# A minibinder for a DUF1993 domain-containing protein

Target sequence: MTISMYGMTVPFFQRMLTNLLAIMDKADAYAAERNFDTGVLVASRLAPDMLPFRSQLQIATDHAKGCVSRLSGQPVPSWADDEITFDELRARLRKTLDLLATIKPEDLEGSDTRPVTLKLRAGDVTLSGEDYVVQRALPNFFFHVTTAYAILRHNGVPVGKSDYLG

Starting binder sequence: SLTSREYAIEVIQSNLDAFDELDGGDDDDGRERRERWRRALASASDDELEEVVARARDEVDTIEEYYEILDEVFFP

In silico complex, binder last:
């Protein structure tokens, strides 16, 4: 039995974004306990040159959004990156979960061979839907979700692998 | 309602603003560089804006890499 295109995308995006919301709840409790504003966490980076927590969530959700839209043959919705607060970032995660909830398994039937064209530094690259998911969408999504987790953990938020995995 | 172009401009502007806050009190070279990008943003084509947003989502880990995309696309 093979994993469907739906089965290897939507439930995984949903699980990880739901887990990230719970992790952010713990970050709120931690900030309240330690008497600091979560704006510090929004702006936090693992290294001085790396993208901040804000960007990690914006990019992660964009990959989930982009993946399901491209695989279903629909235009990718345009979302601004205007979140400034922890609560606004939560709203973006929930907005992404709302979009994912509209995707049905039949919407992704045949998407494994559907051509997906990406604008990369080397120029336009066309991948099959399956190759796009395995080579770009999932690795990018998990890279940024993991980095977001790591930023919070690095700042002392009491979360671990069990929170990440759910 | 905002067009696809307007959303792309807002994405790029929002990220530049956020990175300015992280740099805080940056030197003259950094200020001139960012102002140059803001001016280019106002006159950029739809294809250039789309390329910046797409590449930033897929290929970027650092703020410097974000800035490199702006330079490559706006000032080839």
């Amino acid at each position: 039995m093979t994993i469907s295109m739906y089965g290897m995308t939507v439930p995984f995006f949903q699980r990880m974004l739901t887990n990230l919301l719970a992790i952010m709840d713990k970050a709120d409790a931690y900030a309240a306990e330690r008497n600091f504003d979560t704006g510090v966490l929004v702006a936090s980076r693992l290294a001085p040159d790396m993208l901040p927590f804000r960007s990690q969530l914006q990019i992660a959700t964009d990959h989930a959004k982009g993946c399901v839209s491209r695989l279903s043959g629909q235009p990718v919705p345009s979302w601004a990156d205007d979140e400034i607060t922890f609560d606004e970032l939560r709203a973006r995660l929930r907005k992404t979960l709302d979009l994912l909830a509209t995707i049905k398994p039949e919407d992704l039937e045949g998407s494994d061979t559907r051509p997906v064209t990406l604008k990369l530094r080397a120029g336009d690259v066309t991948l099959s839907g399956e190759d796009y998911v395995v080579q770009r969408a999932l690795p990018n999504f998990f890279f940024h979700v993991t980095t977001a987790y790591a930023i919070l953990r690095h700042n002392g938020v009491p979360v671990g692998k069990s929170d990440y995995l759910g | 309602s905002l067009t696809s172009r307007e959303y792309a401009i807002e994405v790029i502007q929002s990220n530049l603003d956020a990175f300015d806050e992280l740099d805080g009190g940056d030197d003259d070279d950094g200020r001139e560089r960012r102002e140059r990008w803001r001016r280019a943003l106002a006159s950029a084509s739809d294809d250039e804006l789309e390329e910046v947003v797409a590449r930033a989502r897929d290929e970027v880990d650092t703020i410097e890499e974000y800035y490199e995309i702006l330079d490559e696309v706006f000032f080839p």

Nothing here has been measured in a laboratory: every structure and every outcome is a computed prediction.

Design 1. The binder takes L to F at position 22 and E to R at position 72, and its predicted association with the target is strongly disfavored relative to the starting sequence. Binder L22, in helix 1, rests against target A43, R45 and P52, while binder E72, in helix 4, only grazes target R121. The variant cannot be placed reliably on the target. A bulkier ring or a positive charge near R121 could be responsible, and neither is kept.

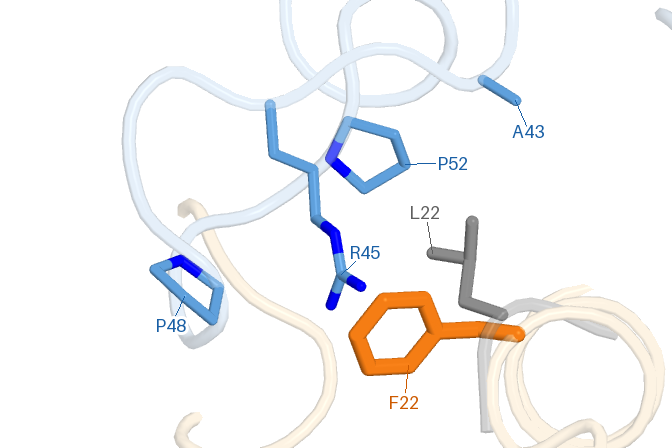
L to F at position 22, overlaid on the earlier pose near target A43, R45, P48 and P52, with the old side chain gray, the new one orange and target residues blue. Each close-up shows one of several predicted models, with close polar atoms joined by dashes; the text goes by what most predictions agree on, which may be fewer bonds.

Design 2. With E to D at position 50 and T to S at position 62, the binder is predicted to bind much more loosely. Binder E50, in helix 3, lies against target K119, and binder T62, in the following loop, against target D49. Each substitution removes just one carbon, yet no dependable pose emerges to show which matters. The parent sequence stays.

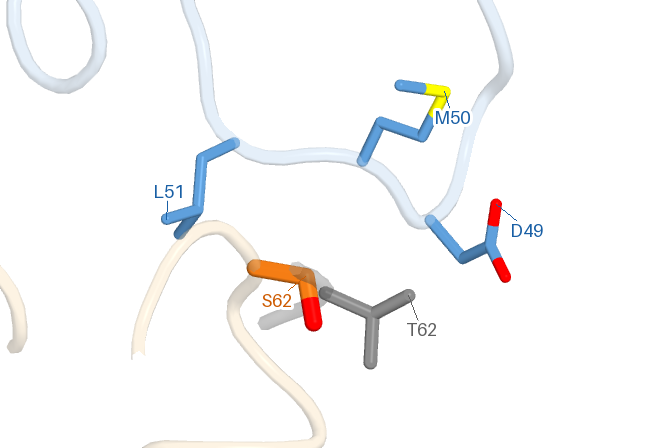
T to S at position 62, overlaid on the earlier pose beside target D49, M50 and L51.

Design 3. Together, Y to E at position 7 and A to Q at position 54 help predicted binding. In helix 1, binder Y7 touches target S78 and A80, whereas E7 keeps only S78. In helix 3, binder A54 hardly reaches target K119, but the longer Q54 lies against L118 and K119 and hydrogen bonds to the K119 backbone. That amide contact plausibly outweighs the salt bridge lost between binder D58 and target R136, although the substitutions are not tested separately. Both enter the parent sequence.

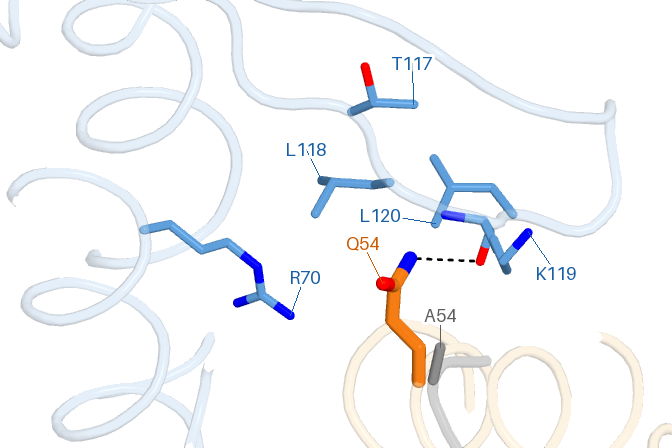
A to Q at position 54, beside target T117, L118, K119 and L120.

Design 4. Substituting Q to Y at position 54 gives a computed outcome that is negative for binding. The binder's tyrosine loses the backbone hydrogen bond and only brushes target R70, V76 and K119. Binder D58 gains bonds to target R136 and N140, apparently without making up the loss. This suggests that the target strand suits a flexible amide better than a rigid ring. Q54 stays.

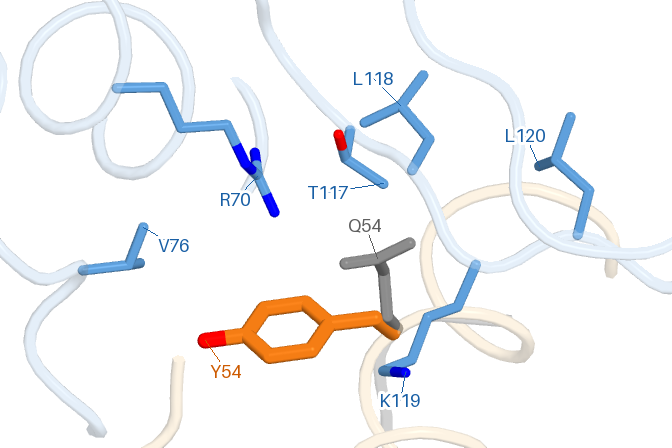
Q to Y at position 54, with target R70, V76 and the stretch from T117 to L120.

Design 5. In the variant with S to N at position 14, the binder's modelled hold is stronger. Binder S14, in helix 1, touches only target D81. N14 reaches farther along that loop, contacting D81 and D82 and hydrogen bonding to the A80 backbone, while binder D58 gains a hydrogen bond to target N140. Exposed loop backbone needs polar partners, which probably explains why asparagine suits this spot. N14 joins the parent sequence.

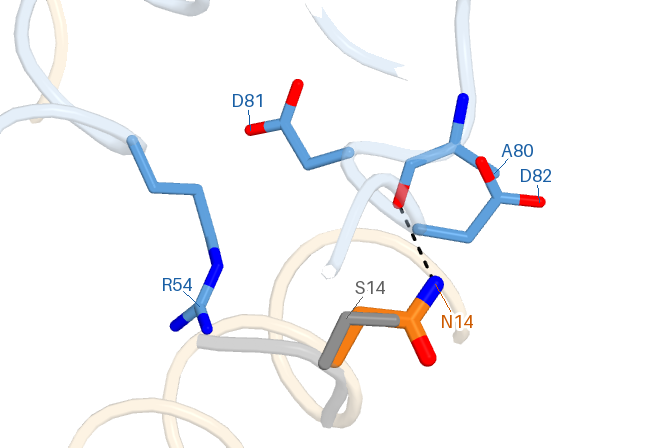
S to N at position 14, near target R54, A80, D81 and D82.

Design 6. For the binder carrying E to Q at position 65 and Y to D at position 67, predicted association is heavily disfavored. Neither helix 4 position makes a consistent target contact before or after, so the contacts do not explain the result. Replacing an aromatic ring with aspartate, a poor helix former, might unsettle the binder's own fold. Both substitutions are dropped.

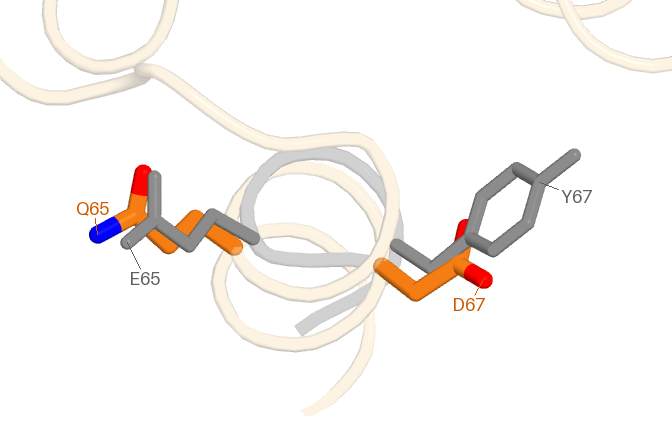
E to Q at position 65 and Y to D at position 67, with no target residue near enough to draw.

Design 7. With V to K at position 11, the binder is expected to bind about as well as the parent sequence. Binder V11, in helix 1, sits against target A80 and D81. K11 keeps those contacts, forms salt bridges with target D62 and D81, and hydrogen bonds to the W79 backbone, though it approaches the positive R92. Meanwhile, binder R57 loses its own salt bridges to D62 and D81. One cation seems simply to replace another, and the parent sequence keeps V11.

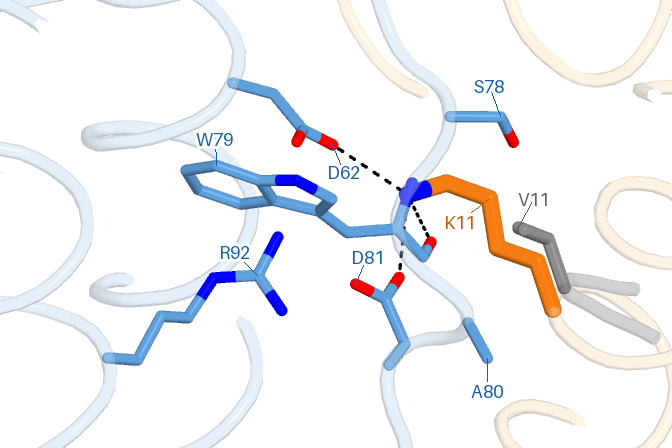
V to K at position 11, among target D62, W79, A80, D81 and R92.

Design 8. Substituting E to W at position 72 severely hinders predicted binding. In the current parent sequence, binder E72 forms a salt bridge with target R121. Tryptophan is bulky and uncharged, so it cannot preserve that pairing, and the variant has no trustworthy pose. The position likely prefers an acid, which also fits design 1. E72 stays.

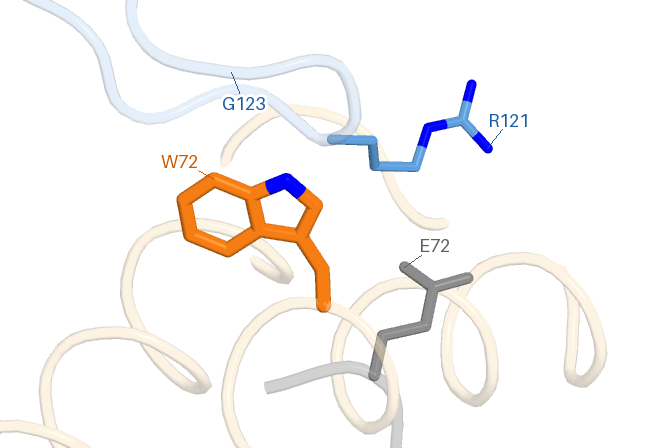
E to W at position 72, near target R121 and G123.

Design 9. The computed outcome of N to M at position 15 with E to S at position 50 is strongly negative for binding. Binder N15, in helix 1, hydrogen bonds to target D81, which methionine's side chain cannot do. Serine at binder position 50 gives up both length and negative charge beside target K119. Either loss could matter, but the variant's placement is too uncertain to tell. Neither is kept.

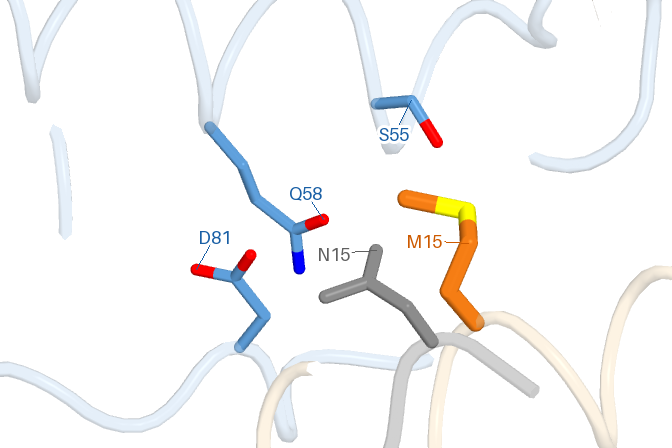
N to M at position 15, near target S55, Q58 and D81.

Design 10. This variant combines E to F at position 7, V to L at position 11, E to D at position 59 and D to E at position 61, and its predicted hold is far weaker. In the parent sequence, binder E7 and V11 touch the target loop from S78 to D81. Binder E59 contacts target L120 and hydrogen bonds to the R121 backbone, while binder D61 pairs backbone to backbone with target L51. Changing an acid's length could disturb that geometry, but without a reliable pose no single substitution can be blamed. All are discarded.

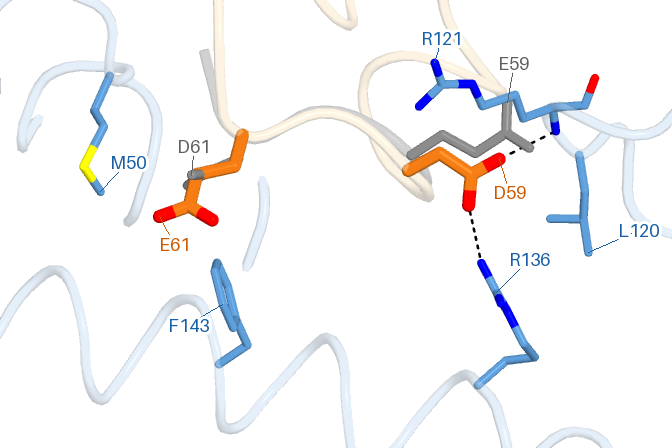
E to D at position 59 and D to E at position 61, with target M50, L120, R121, R136 and F143.

Design 11. For the binder carrying V to K at position 11 and D to E at position 58, predicted association is favored over the parent sequence. Binder K11 again takes over target D62 and D81 from binder R57. In helix 3, binder E58 keeps the aspartate's contact with target L120 and hydrogen bond to N140, and adds a salt bridge with R136. Because K11 alone is neutral in design 7, the gain probably comes from glutamate's longer reach, at least alongside K11. Both carry forward.

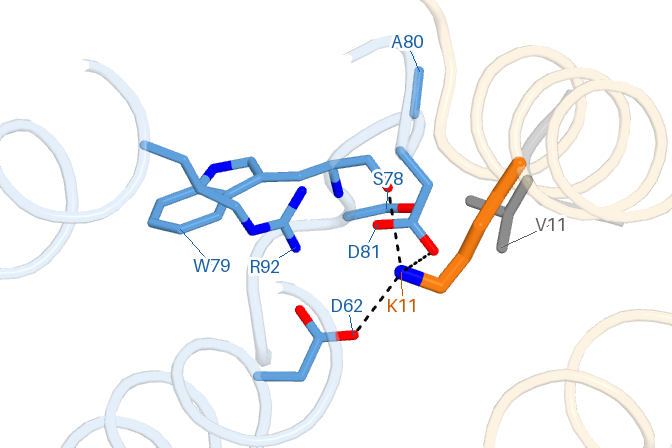
V to K at position 11, with target D62, W79, A80, D81 and R92.

Design 12. With R to L at position 55 and I to F at position 63, the modelled binder binds far more loosely. Binder L55 still lies against target L120 and R121, without the arginine's nearby like charge. Binder F63, in helix 4, keeps the backbone bond to target D49 and also presses against that residue. These local changes look harmless, but binder K11 loses its salt bridge to target D62 and its contact with A80, hinting at a shifted helix 1. The parent sequence stands.

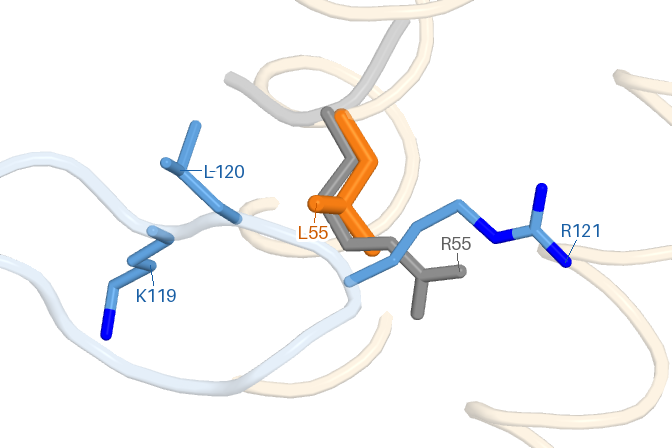
R to L at position 55, beside target K119, L120 and R121.

Design 13. Together, E to N at position 10 and D to L at position 61 greatly hinder predicted binding. Binder E10 touches target A80 near the like-charged D82, whereas N10 hydrogen bonds to the D81 backbone. Binder L61 contacts target M50 and F143 but lacks the aspartate's backbone pairing with L51, and binder N14 loses its bond to the target A80 backbone. The new contacts may be poor compensation for those lost bonds. Neither substitution is retained.

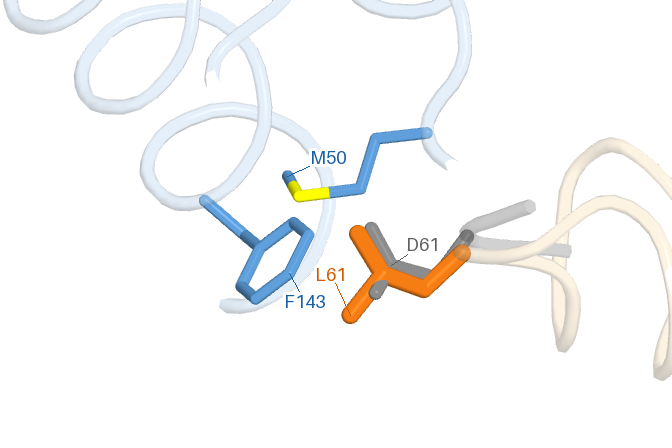
D to L at position 61, near target M50 and F143.

Design 14. For E to Q at position 7 with L to F at position 22, the computed outcome is negative for binding. Binder Q7 touches target S78 just as E7 does. Binder F22, however, leaves the leucine's site among target A43, R45 and P52 for P48 and D49. The hydrogen bond from binder N15 to target R54 disappears, as does the salt bridge from binder D23 to target R45. The ring may fit poorly, consistent with design 1, though it is never tested alone. The parent sequence is unchanged.

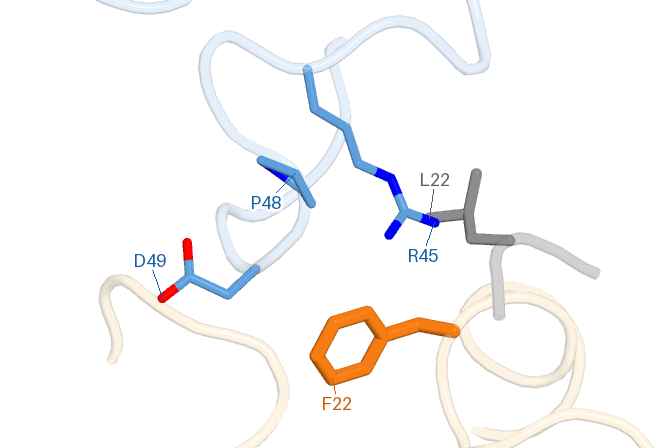
L to F at position 22, with the old binder overlaid on the new pose near target R45, P48 and D49.

Design 15. In the variant with V to G at position 60, the binder's predicted hold is much weaker. Binder V60, in the loop after helix 3, rests on target L51, and glycine makes no lasting contact. Contacts along binder helix 1 also rearrange. Removing the side chain likely costs hydrophobic packing and loosens a loop that pairs with the target backbone. V60 stays.

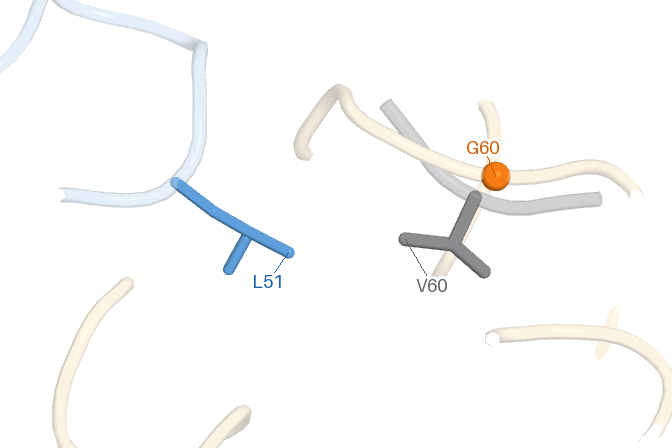
V to G at position 60, beside target L51.

Design 16. For the binder carrying T to S at position 3, E to K at position 10, E to D at position 50 and R to L at position 57, predicted association is favored. Binder position 3 stays off the interface, and K10 only skims target A80 but removes an acid near target D82. Binder D50 turns a simple contact with target K119 into a salt bridge, so aspartate is tolerated here despite design 2. Binder L57 keeps the arginine's contacts with target D62 and H63, adds I59 and avoids the like charge near R70. Better charge matching and packing may both contribute, but no substitution is isolated. All carry forward.

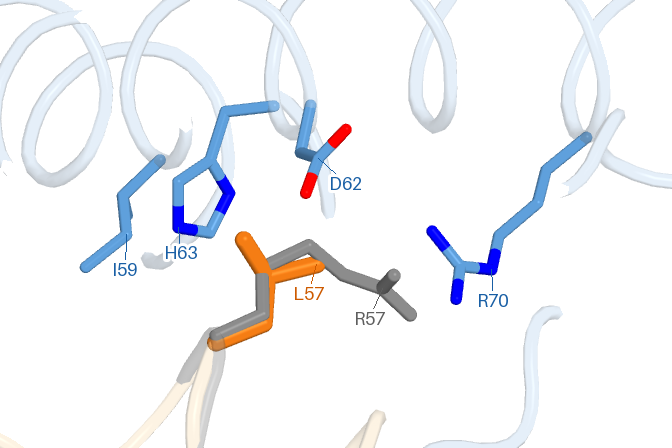
R to L at position 57, among target I59, D62, H63 and R70.

Design 16 is the best overall, with a confidently modelled interface and predicted binding far better than at the start.

Final sequence: SLSSREEAIKKIQNNLDAFDELDGGDDDDGRERRERWRRALASASDDELDEVVQRALEEVDTIEEYYEILDEVFFP

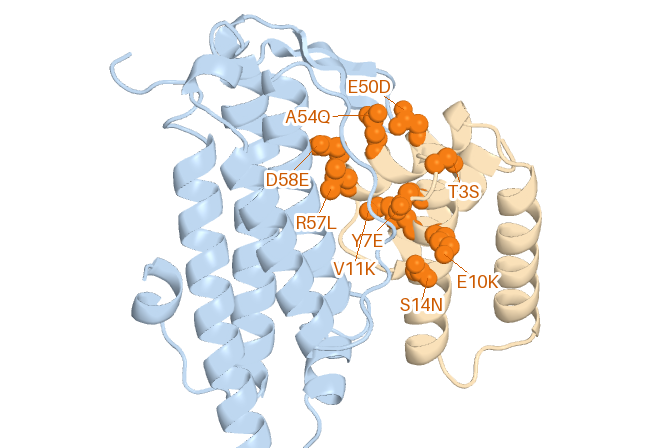
The final complex, with the target pale blue, the binder pale orange and side chains that differ from the start as orange spheres.

The predictions favor a binder whose helix 1 offers polar partners to the target loop from S78 to D82: amides at binder positions 14 and 15, and lysine at 11 for target D62 and D81. That lysine appears to duplicate the role of arginine at binder position 57, where the best design instead places leucine against target I59 and H63.

Around the target's basic residues, they favor an acid at binder position 50 for K119, glutamate at 58 for R136 and N140, and glutamate at 72 for R121. Binder Q54 and E59 supply hydrogen bonds to the backbone of target K119 and R121. Modest hydrophobic side chains suit binder positions 22, beside target P52, and 60, on target L51, while binder D61 and I63 pair with the backbone of target L51 and D49.

The clearest substitutions to avoid, each predicted to weaken binding on its own, are tyrosine at binder position 54, glycine at 60 and tryptophan at 72. Combined substitutions also suggest caution with phenylalanine at 22, with changes from 59 through 63, and with helix 4 positions 65 and 67, even though these two lie off the interface.